Designing a minibinder for an invasion associated locus B family protein

This site on an alphaproteobacterial invasion associated locus B family protein mixes aromatic side chains with acidic and basic ones. A binder must cover nonpolar surface while compensating any charges it strips of water. Here a helical minibinder of 73 residues faces that problem. All structures and outcomes are computed predictions, with no affinity measurements behind them.

Target: MKSSVQRLFAAALLAGSAFIPFNASADANAVASIKDWKVFTEAVGGDTICFAVTEARDKAPRDVTHGPVHFYVSAWKSGRSKGQPSLRVGYDLRGDMPPEVVVSGKRWRMYAAGEEAFLEDRFEKDVINALKRGSELRIEAVSDKNTRTAYHFSLSGSSAAIDRALESCK

Starting binder: MELTEEEEQSVKAFMKYKERPGTYERIFSGLNDEEAREKHRKSLRRILRKLMKRFSGNPDLRKFLEEQLKELQ

This is the structural model for those sequences.
Amino acid sequence: MKSSVQRLFAAALLAGSAFIPFNASADANAVASIKDWKVFTEAVGGDTICFAVTEARDKAPRDVTHGPVHFYVSAWKSGRSKGQPSLRVGYDLRGDMPPEVVVSGKRWRMYAAGEEAFLEDRFEKDVINALKRGSELRIEAVSDKNTRTAYHFSLSGSSAAIDRALESCK
Amino acid sequence: MELTEEEEQSVKAFMKYKERPGTYERIFSGLNDEEAREKHRKSLRRILRKLMKRFSGNPDLRKFLEEQLKELQ
């Protein structure tokens, strides 16, 4: 615990970048659109993030407003992440009931704060491999208003898009 | 600082969210840079307040979160 948390706190203490103004939209670059996935790069505080992203095709329950729901695989040119799957939803997630990733019958728990959820580092490579080989990604989540939600994403184009994103930040 | 697994994961998620530049807001919601930055800051403040309330039994963690909140004011 202590060493991981120390690295997080050390990064936070060194990351005065939260106050650095930047022209993020002017620096975001569309790299590719590959079937149901898109690839972007973006300059962020002296580093570059490269990511493949897709939007949910099905959202349940149908009788509530979900907002946009996206799934990402990102890398940073600095190497601080070389493949980070993540979920963004349009509502606050319950941190004590984190989302789960389901691909081809395999299931991984995420962890969340606010509108985003992530996977533990030790599972990132396995999840990315599943995303590249599978046909559909299912996300199960819970809002902080206790609505149980589910999302399906197409993995059509995922392998090429993910490879393109990771290569762009190599 | 000693953190439970749940506390550690929540801090990790917050830090990862803080590093994201609001790409969703710019690319998918059509907000300009200033609007995207402000919406991202509002989200960070909201998250910090929820974490401080949820983990109020850990004063060292609460102090860290308060420092993060001050940086966003």

Each candidate mutates the incumbent, the best design so far. Spelled-out residues are the binder's; three-letter names such as Arg88 are the target's.

What comes of leucine 3 to valine, glutamate 6 to arginine, tyrosine 24 to glutamine and arginine 46 to proline? Leucine touches Val5 and Phe9, glutamate grazes Asp96, tyrosine meets Arg88, and arginine pairs with Asp92 and Glu115. The candidate is predicted to bind far worse. Glutamine hydrogen-bonds to Ser74, but valine and proline lack steady partners. Proline may also disrupt the third helix.

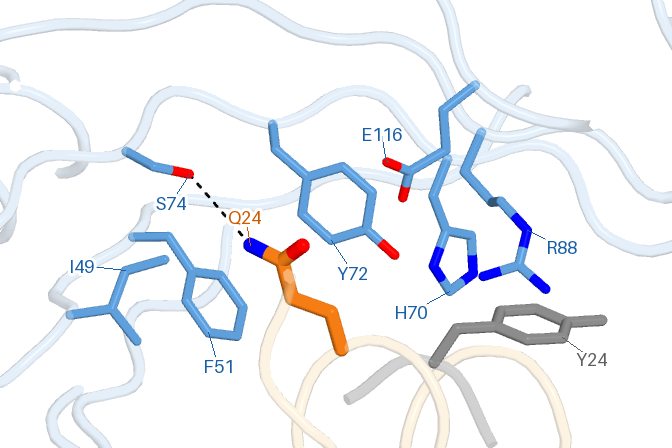
Tyrosine 24 to glutamine near Phe51, Ser74 and Arg88, with the old side chain gray, the new orange and target residues blue. These views use one predicted model apiece and draw its polar contacts as dashes; the text goes by what most predictions agree on, which may be fewer bonds.

Does isoleucine 27 to valine matter, where isoleucine rests against Phe40? Predicted binding hardly changes. Valine reaches Phe40 and Phe51, so the smaller side chain seems sufficient.

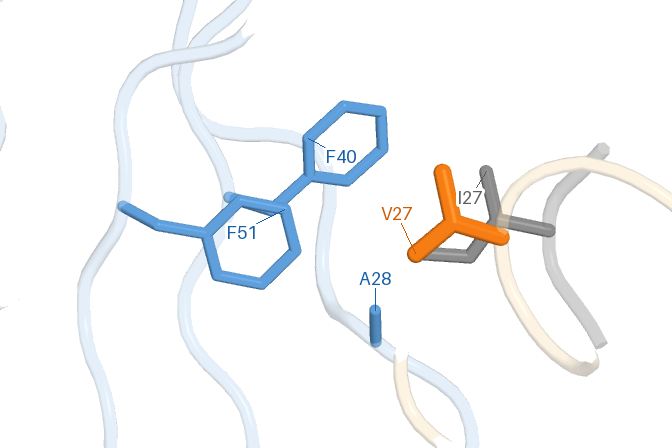
Isoleucine 27 to valine beside Phe40 and Phe51.

What about lysine 12 to aspartate, alanine 13 to glycine, phenylalanine 28 to asparagine and arginine 46 to methionine? Lysine pairs with Glu120, alanine nestles against Tyr111 and Phe118, phenylalanine covers Val53 and His70, and arginine engages Asp92 and Glu115. The predicted loss is large. No reliable placement emerges, so contacts cannot explain it.

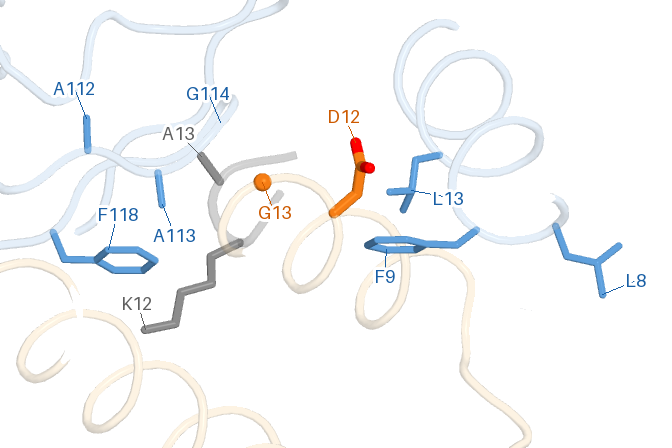
Alanine 13 to glycine and lysine 12 to aspartate near Leu8, Ala113 and Phe118.

How do glutamine 9 to aspartate, valine 11 to tyrosine, phenylalanine 28 to threonine and lysine 50 to arginine fare? Glutamine hydrogen-bonds to Glu120, valine touches Phe9, phenylalanine covers Val53 and His70, and lysine bridges Asp92 and Asp144. Binding is predicted to be much weaker. Arginine keeps both salt bridges, but tyrosine loses Phe9, threonine only brushes His70, and aspartate faces Glu120. Lost packing and charge repulsion are plausible causes.

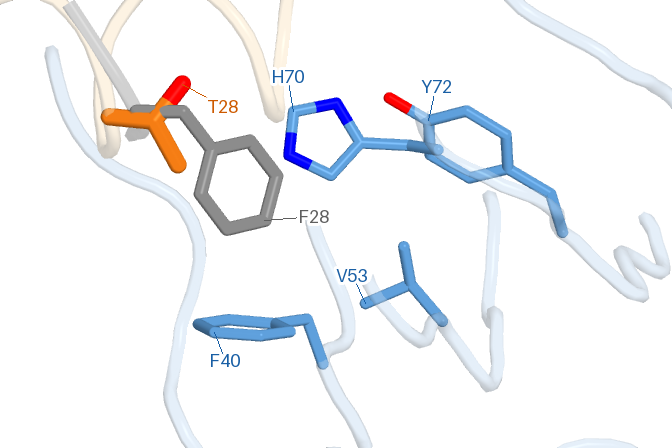
Phenylalanine 28 to threonine near Val53 and His70.

What follows glutamate 8 to aspartate, glutamate 19 to aspartate, arginine 20 to tyrosine and lysine 50 to serine? The glutamates meet Val5 and Arg80 respectively, arginine hydrogen-bonds to Gln84 and Ser86, and lysine bridges Asp92 and Asp144. A large predicted loss results. The binder shifts, with aspartate 19 retaining Arg80 and tyrosine lying against Ile49. Aspartate 8 and serine lack steady partners, and the missing salt bridges probably contribute.

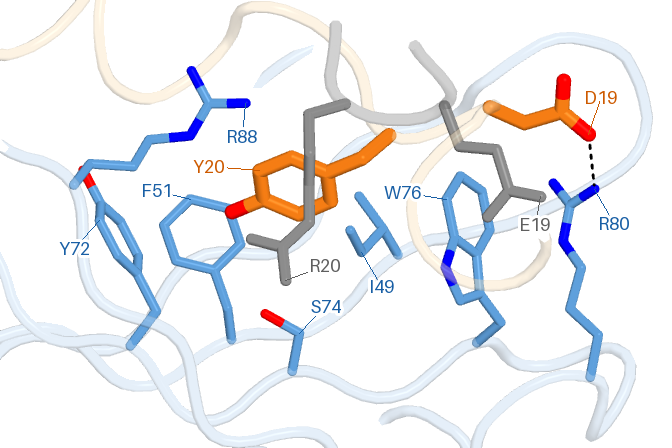
Arginine 20 to tyrosine and glutamate 19 to aspartate near Ile49, Trp76 and Arg80.

What does arginine 54 to valine do, where arginine lies along Gly95 and Asp96? Predicted binding stays level. Valine makes no lasting contact, suggesting that these interactions are dispensable.

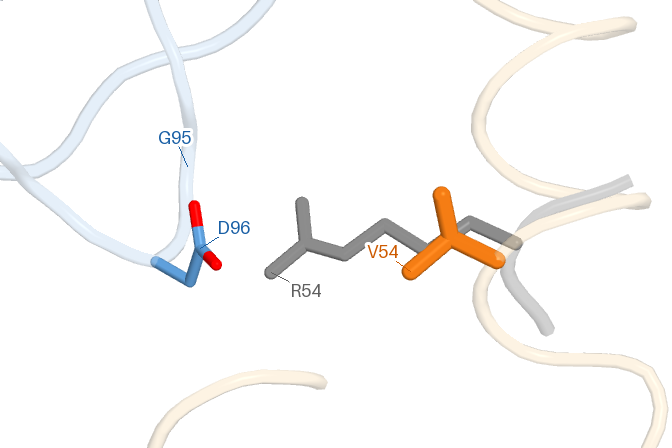
Arginine 54 to valine beside Gly95 and Asp96.

And tyrosine 17 to histidine, where tyrosine leans on Glu116? This candidate is predicted to bind better and replaces the starting design as incumbent. Histidine hydrogen-bonds to Glu116 and also touches Ala113 and Phe118. Its smaller ring probably positions a donor for the carboxylate while fitting the nonpolar neighbors.

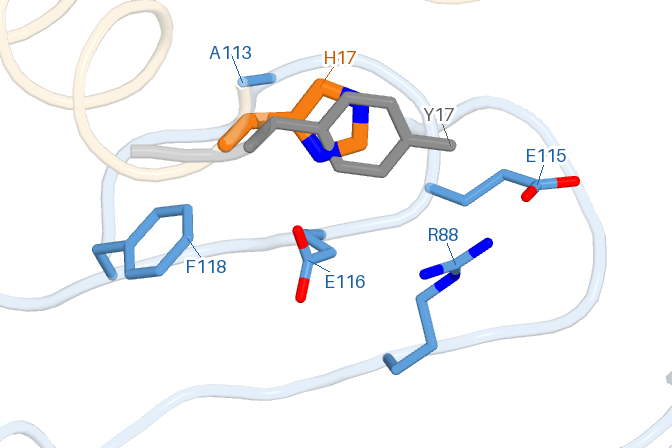
Tyrosine 17 to histidine among Ala113, Glu116 and Phe118.

What happens with glutamate 5 to histidine and isoleucine 47 to threonine? Glutamate sits near the likewise negative Glu120, while isoleucine touches Ala113 and Gly114. The pair brings a predicted gain, and both carry forward. Histidine hydrogen-bonds to Glu120, and threonine keeps Ala113 while bonding to the Gly114 backbone. Relieved repulsion, the new bonds or both could be responsible.

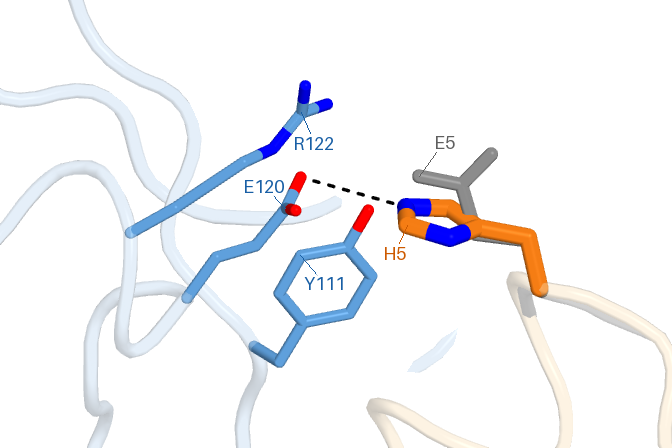
Glutamate 5 to histidine near Tyr111 and Glu120.

Do tyrosine 24 to phenylalanine and lysine 50 to arginine alter anything? Tyrosine now touches His70 and Tyr72, and lysine bridges Asp92 and Asp144. Predicted binding is about the same, so the incumbent stays. Phenylalanine meets Phe51 and Tyr72 and arginine retains both bridges, apparently an even exchange.

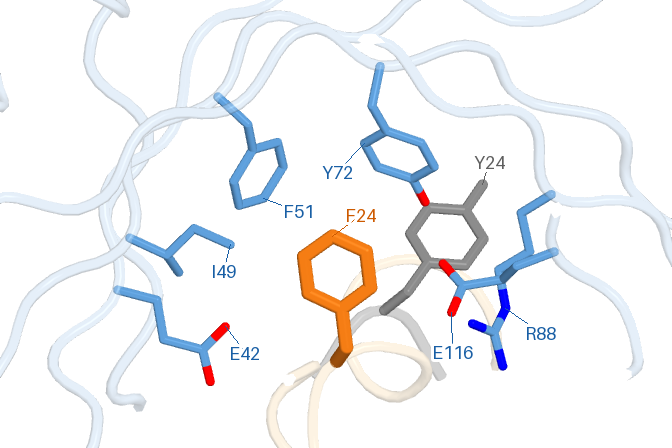
Tyrosine 24 to phenylalanine near Phe51 and Tyr72, with the old binder overlaid on the new pose.

How does isoleucine 27 to valine fare now that isoleucine touches Ala28? The prediction is essentially unchanged. Valine only skims Phe22, Ala28 and Phe40, suggesting that little depends on this packing.

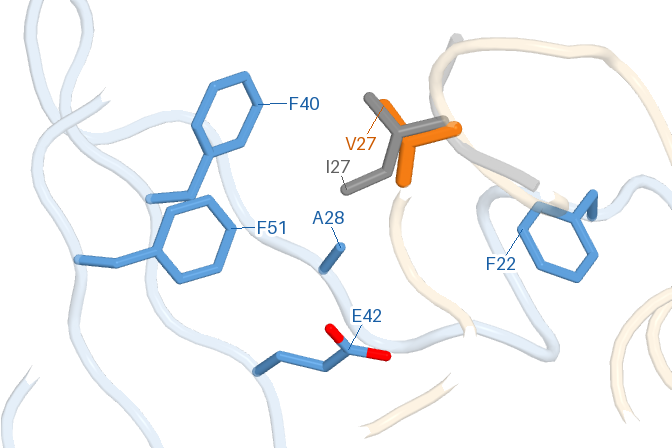
Isoleucine 27 to valine near Phe22, Ala28 and Phe40.

What if threonine 23 to alanine accompanies isoleucine 27 to valine? Threonine hydrogen-bonds to Glu42, and isoleucine touches Ala28. Neither gain nor loss is predicted. The binder shifts, valine settles on Phe40, and alanine merely grazes Glu42, so that hydrogen bond appears optional.

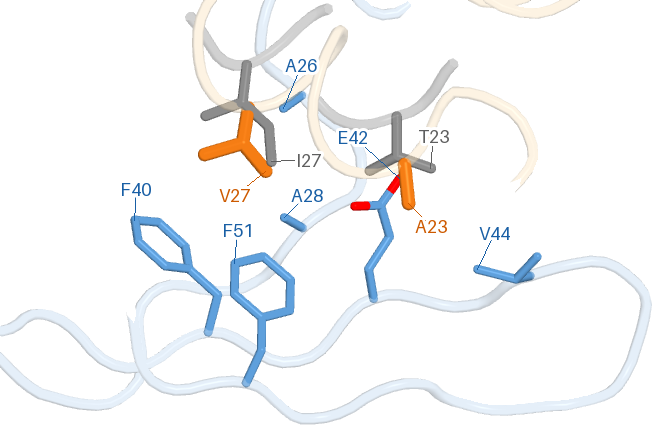
Isoleucine 27 to valine and threonine 23 to alanine near Phe40 and Glu42.

What of phenylalanine 14 to tyrosine and tyrosine 24 to alanine? The former grazes Ala113, and the latter touches His70 and Tyr72. Predicted binding holds steady. Tyrosine 14 stays peripheral and alanine scarcely reaches Tyr72 and Arg88; the contacts do not explain why losing a ring costs so little.

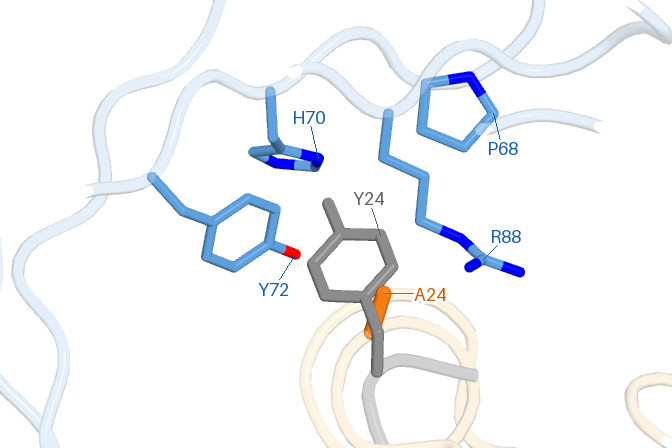
Tyrosine 24 to alanine near His70, Tyr72 and Arg88.

Where do alanine 13 to arginine and glutamate 19 to lysine lead? Alanine sits against Tyr111, and glutamate pairs with Arg80. The candidate is predicted to bind far more weakly. Its placement is uncertain, so crowding at Tyr111 and repulsion from Arg80 are only possibilities.

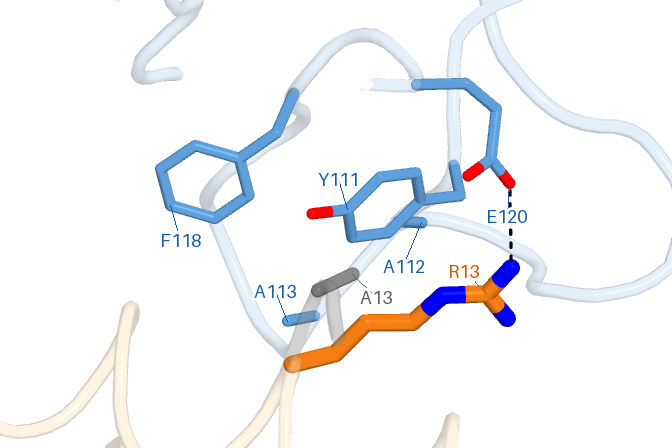
Alanine 13 to arginine near Tyr111 and Phe118.

How about serine 10 to tyrosine and threonine 23 to histidine? Serine brushes Tyr111, and threonine hydrogen-bonds to Glu42. The predicted result is a tie with the incumbent. Tyrosine meets Tyr111 and bonds to the Gly95 backbone, while histidine trades Glu42 for Phe51. Gains and losses may cancel.

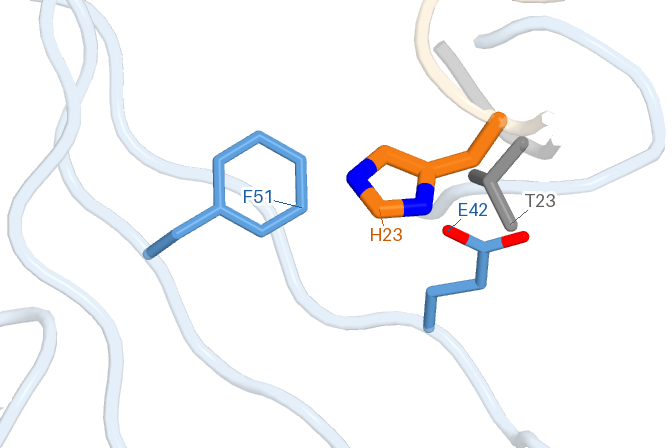
Threonine 23 to histidine beside Glu42 and Phe51.

What does serine 43 to tyrosine bring, where serine hydrogen-bonds to Glu115? It brings a large predicted loss. Tyrosine presses against Gly114 and Glu115 and bonds to the latter's backbone, while threonine 47 loses its bond to Gly114. The bulky ring probably disturbs a close polar fit along this target loop.

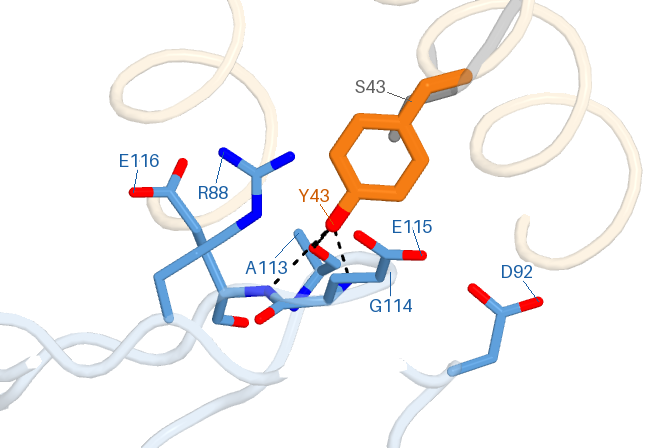
Serine 43 to tyrosine near Gly114 and Glu115, with the old binder overlaid on the new pose.

What results from glutamine 9 to valine, serine 10 to glycine, lysine 16 to histidine and threonine 23 to arginine? Glutamine touches Tyr111 and Glu120, serine brushes Tyr111, lysine bridges Asp121 and Glu124, and threonine bonds to Glu42. Much weaker binding is predicted. Valine keeps both neighbors and arginine touches Glu42, but histidine, now bonded to Gln84, makes neither salt bridge. That likely matters, and glycine may loosen the first helix.

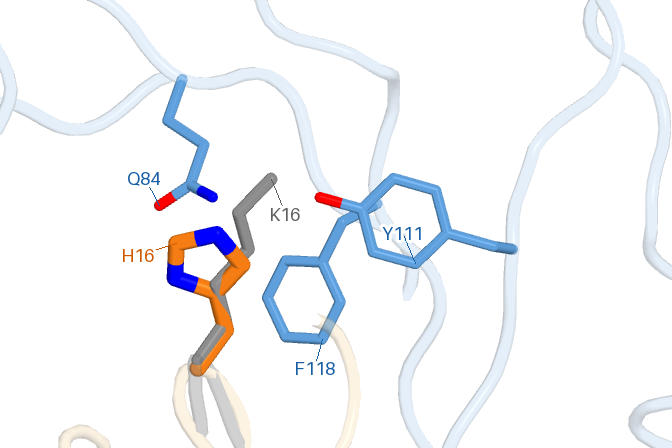
Lysine 16 to histidine near Gln84, Tyr111 and Phe118, with the old binder overlaid on the new pose.

Do arginine 20 to asparagine and aspartate 33 to leucine matter? Arginine engages Ser74, Glu116 and Phe118, while aspartate bonds to Ser25 near Asp27. Predicted binding barely moves. Leucine has no steady partner, but asparagine hydrogen-bonds to Glu116, perhaps standing in for the salt bridge.

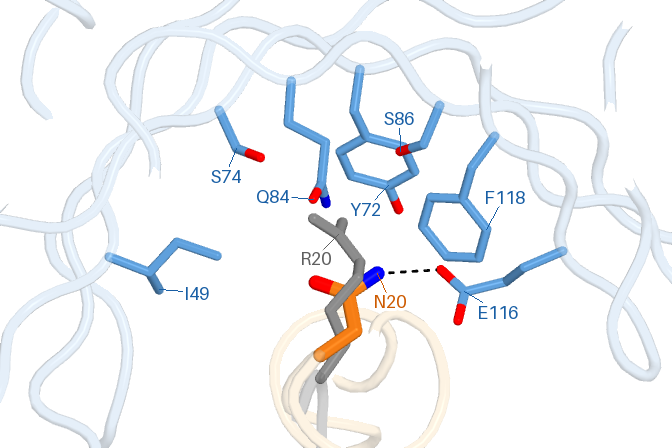
Arginine 20 to asparagine near Ser74, Glu116 and Phe118.

What comes of proline 21 to tyrosine, tyrosine 24 to phenylalanine, serine 29 to aspartate and lysine 50 to arginine? Proline touches Val44, tyrosine meets His70 and Tyr72, serine lacks a steady partner, and lysine bridges Asp92 and Asp144. The candidate is predicted to bind more tightly and becomes the incumbent. Tyrosine 21 keeps Val44, phenylalanine contacts Phe51, Tyr72 and Arg88, and arginine retains both bridges. Aspartate pairs with Arg88 in place of glutamate 25. Since the mutations at 24 and 50 are neutral as a pair, those at 21 or 29 probably contribute, though neither is isolated.

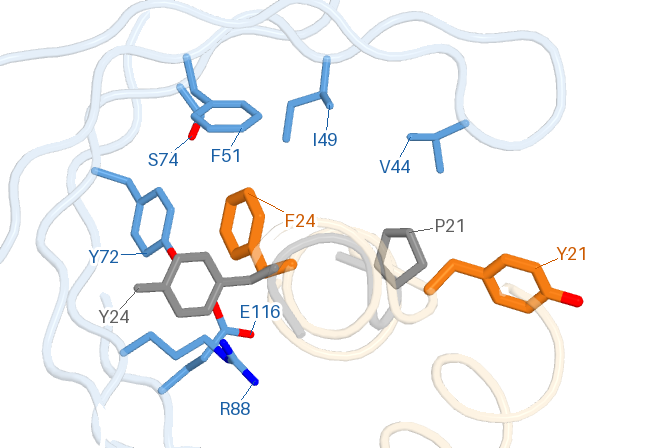
Tyrosine 24 to phenylalanine and proline 21 to tyrosine near Val44, Phe51, Tyr72 and Arg88.

This candidate is the best overall, predicted to bind far better than the start through a confidently modelled interface. It carries histidines 5 and 17, tyrosine 21, phenylalanine 24, aspartate 29, threonine 47 and arginine 50.

Final binder: MELTHEEEQSVKAFMKHKERYGTFERIFDGLNDEEAREKHRKSLRRTLRRLMKRFSGNPDLRKFLEEQLKELQ

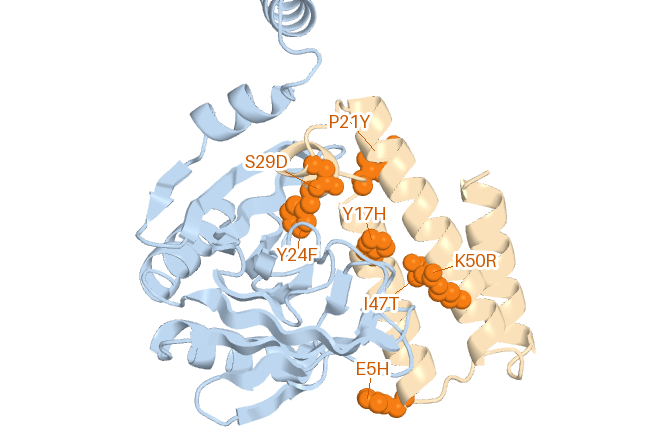
The whole final complex, with the target pale blue, the binder pale orange and mutated side chains as orange spheres.

What does this target want from a binder? The predictions favor donors and positive charges facing its acids: histidine 17 at Glu116, histidine 5 at Glu120, lysine 16 at Asp121 and Glu124, arginine 46 at Asp92, and lysine or arginine 50 at Asp92 and Asp144. They also favor aspartate 29 opposite Arg88, phenylalanine 28 over Val53 and His70, and compact residues along Tyr111 to Glu115: alanine 13, serine 43 and threonine 47. Among these, only binder positions 17 and 43 are tested alone.

Binder positions 23, 24, 27 and 54 tolerate smaller side chains. The predictions argue against a bulky ring at 43 and, more tentatively, against acids facing Glu120, proline or glycine within the helices, and giving up the salt bridges at 16, 46 and 50.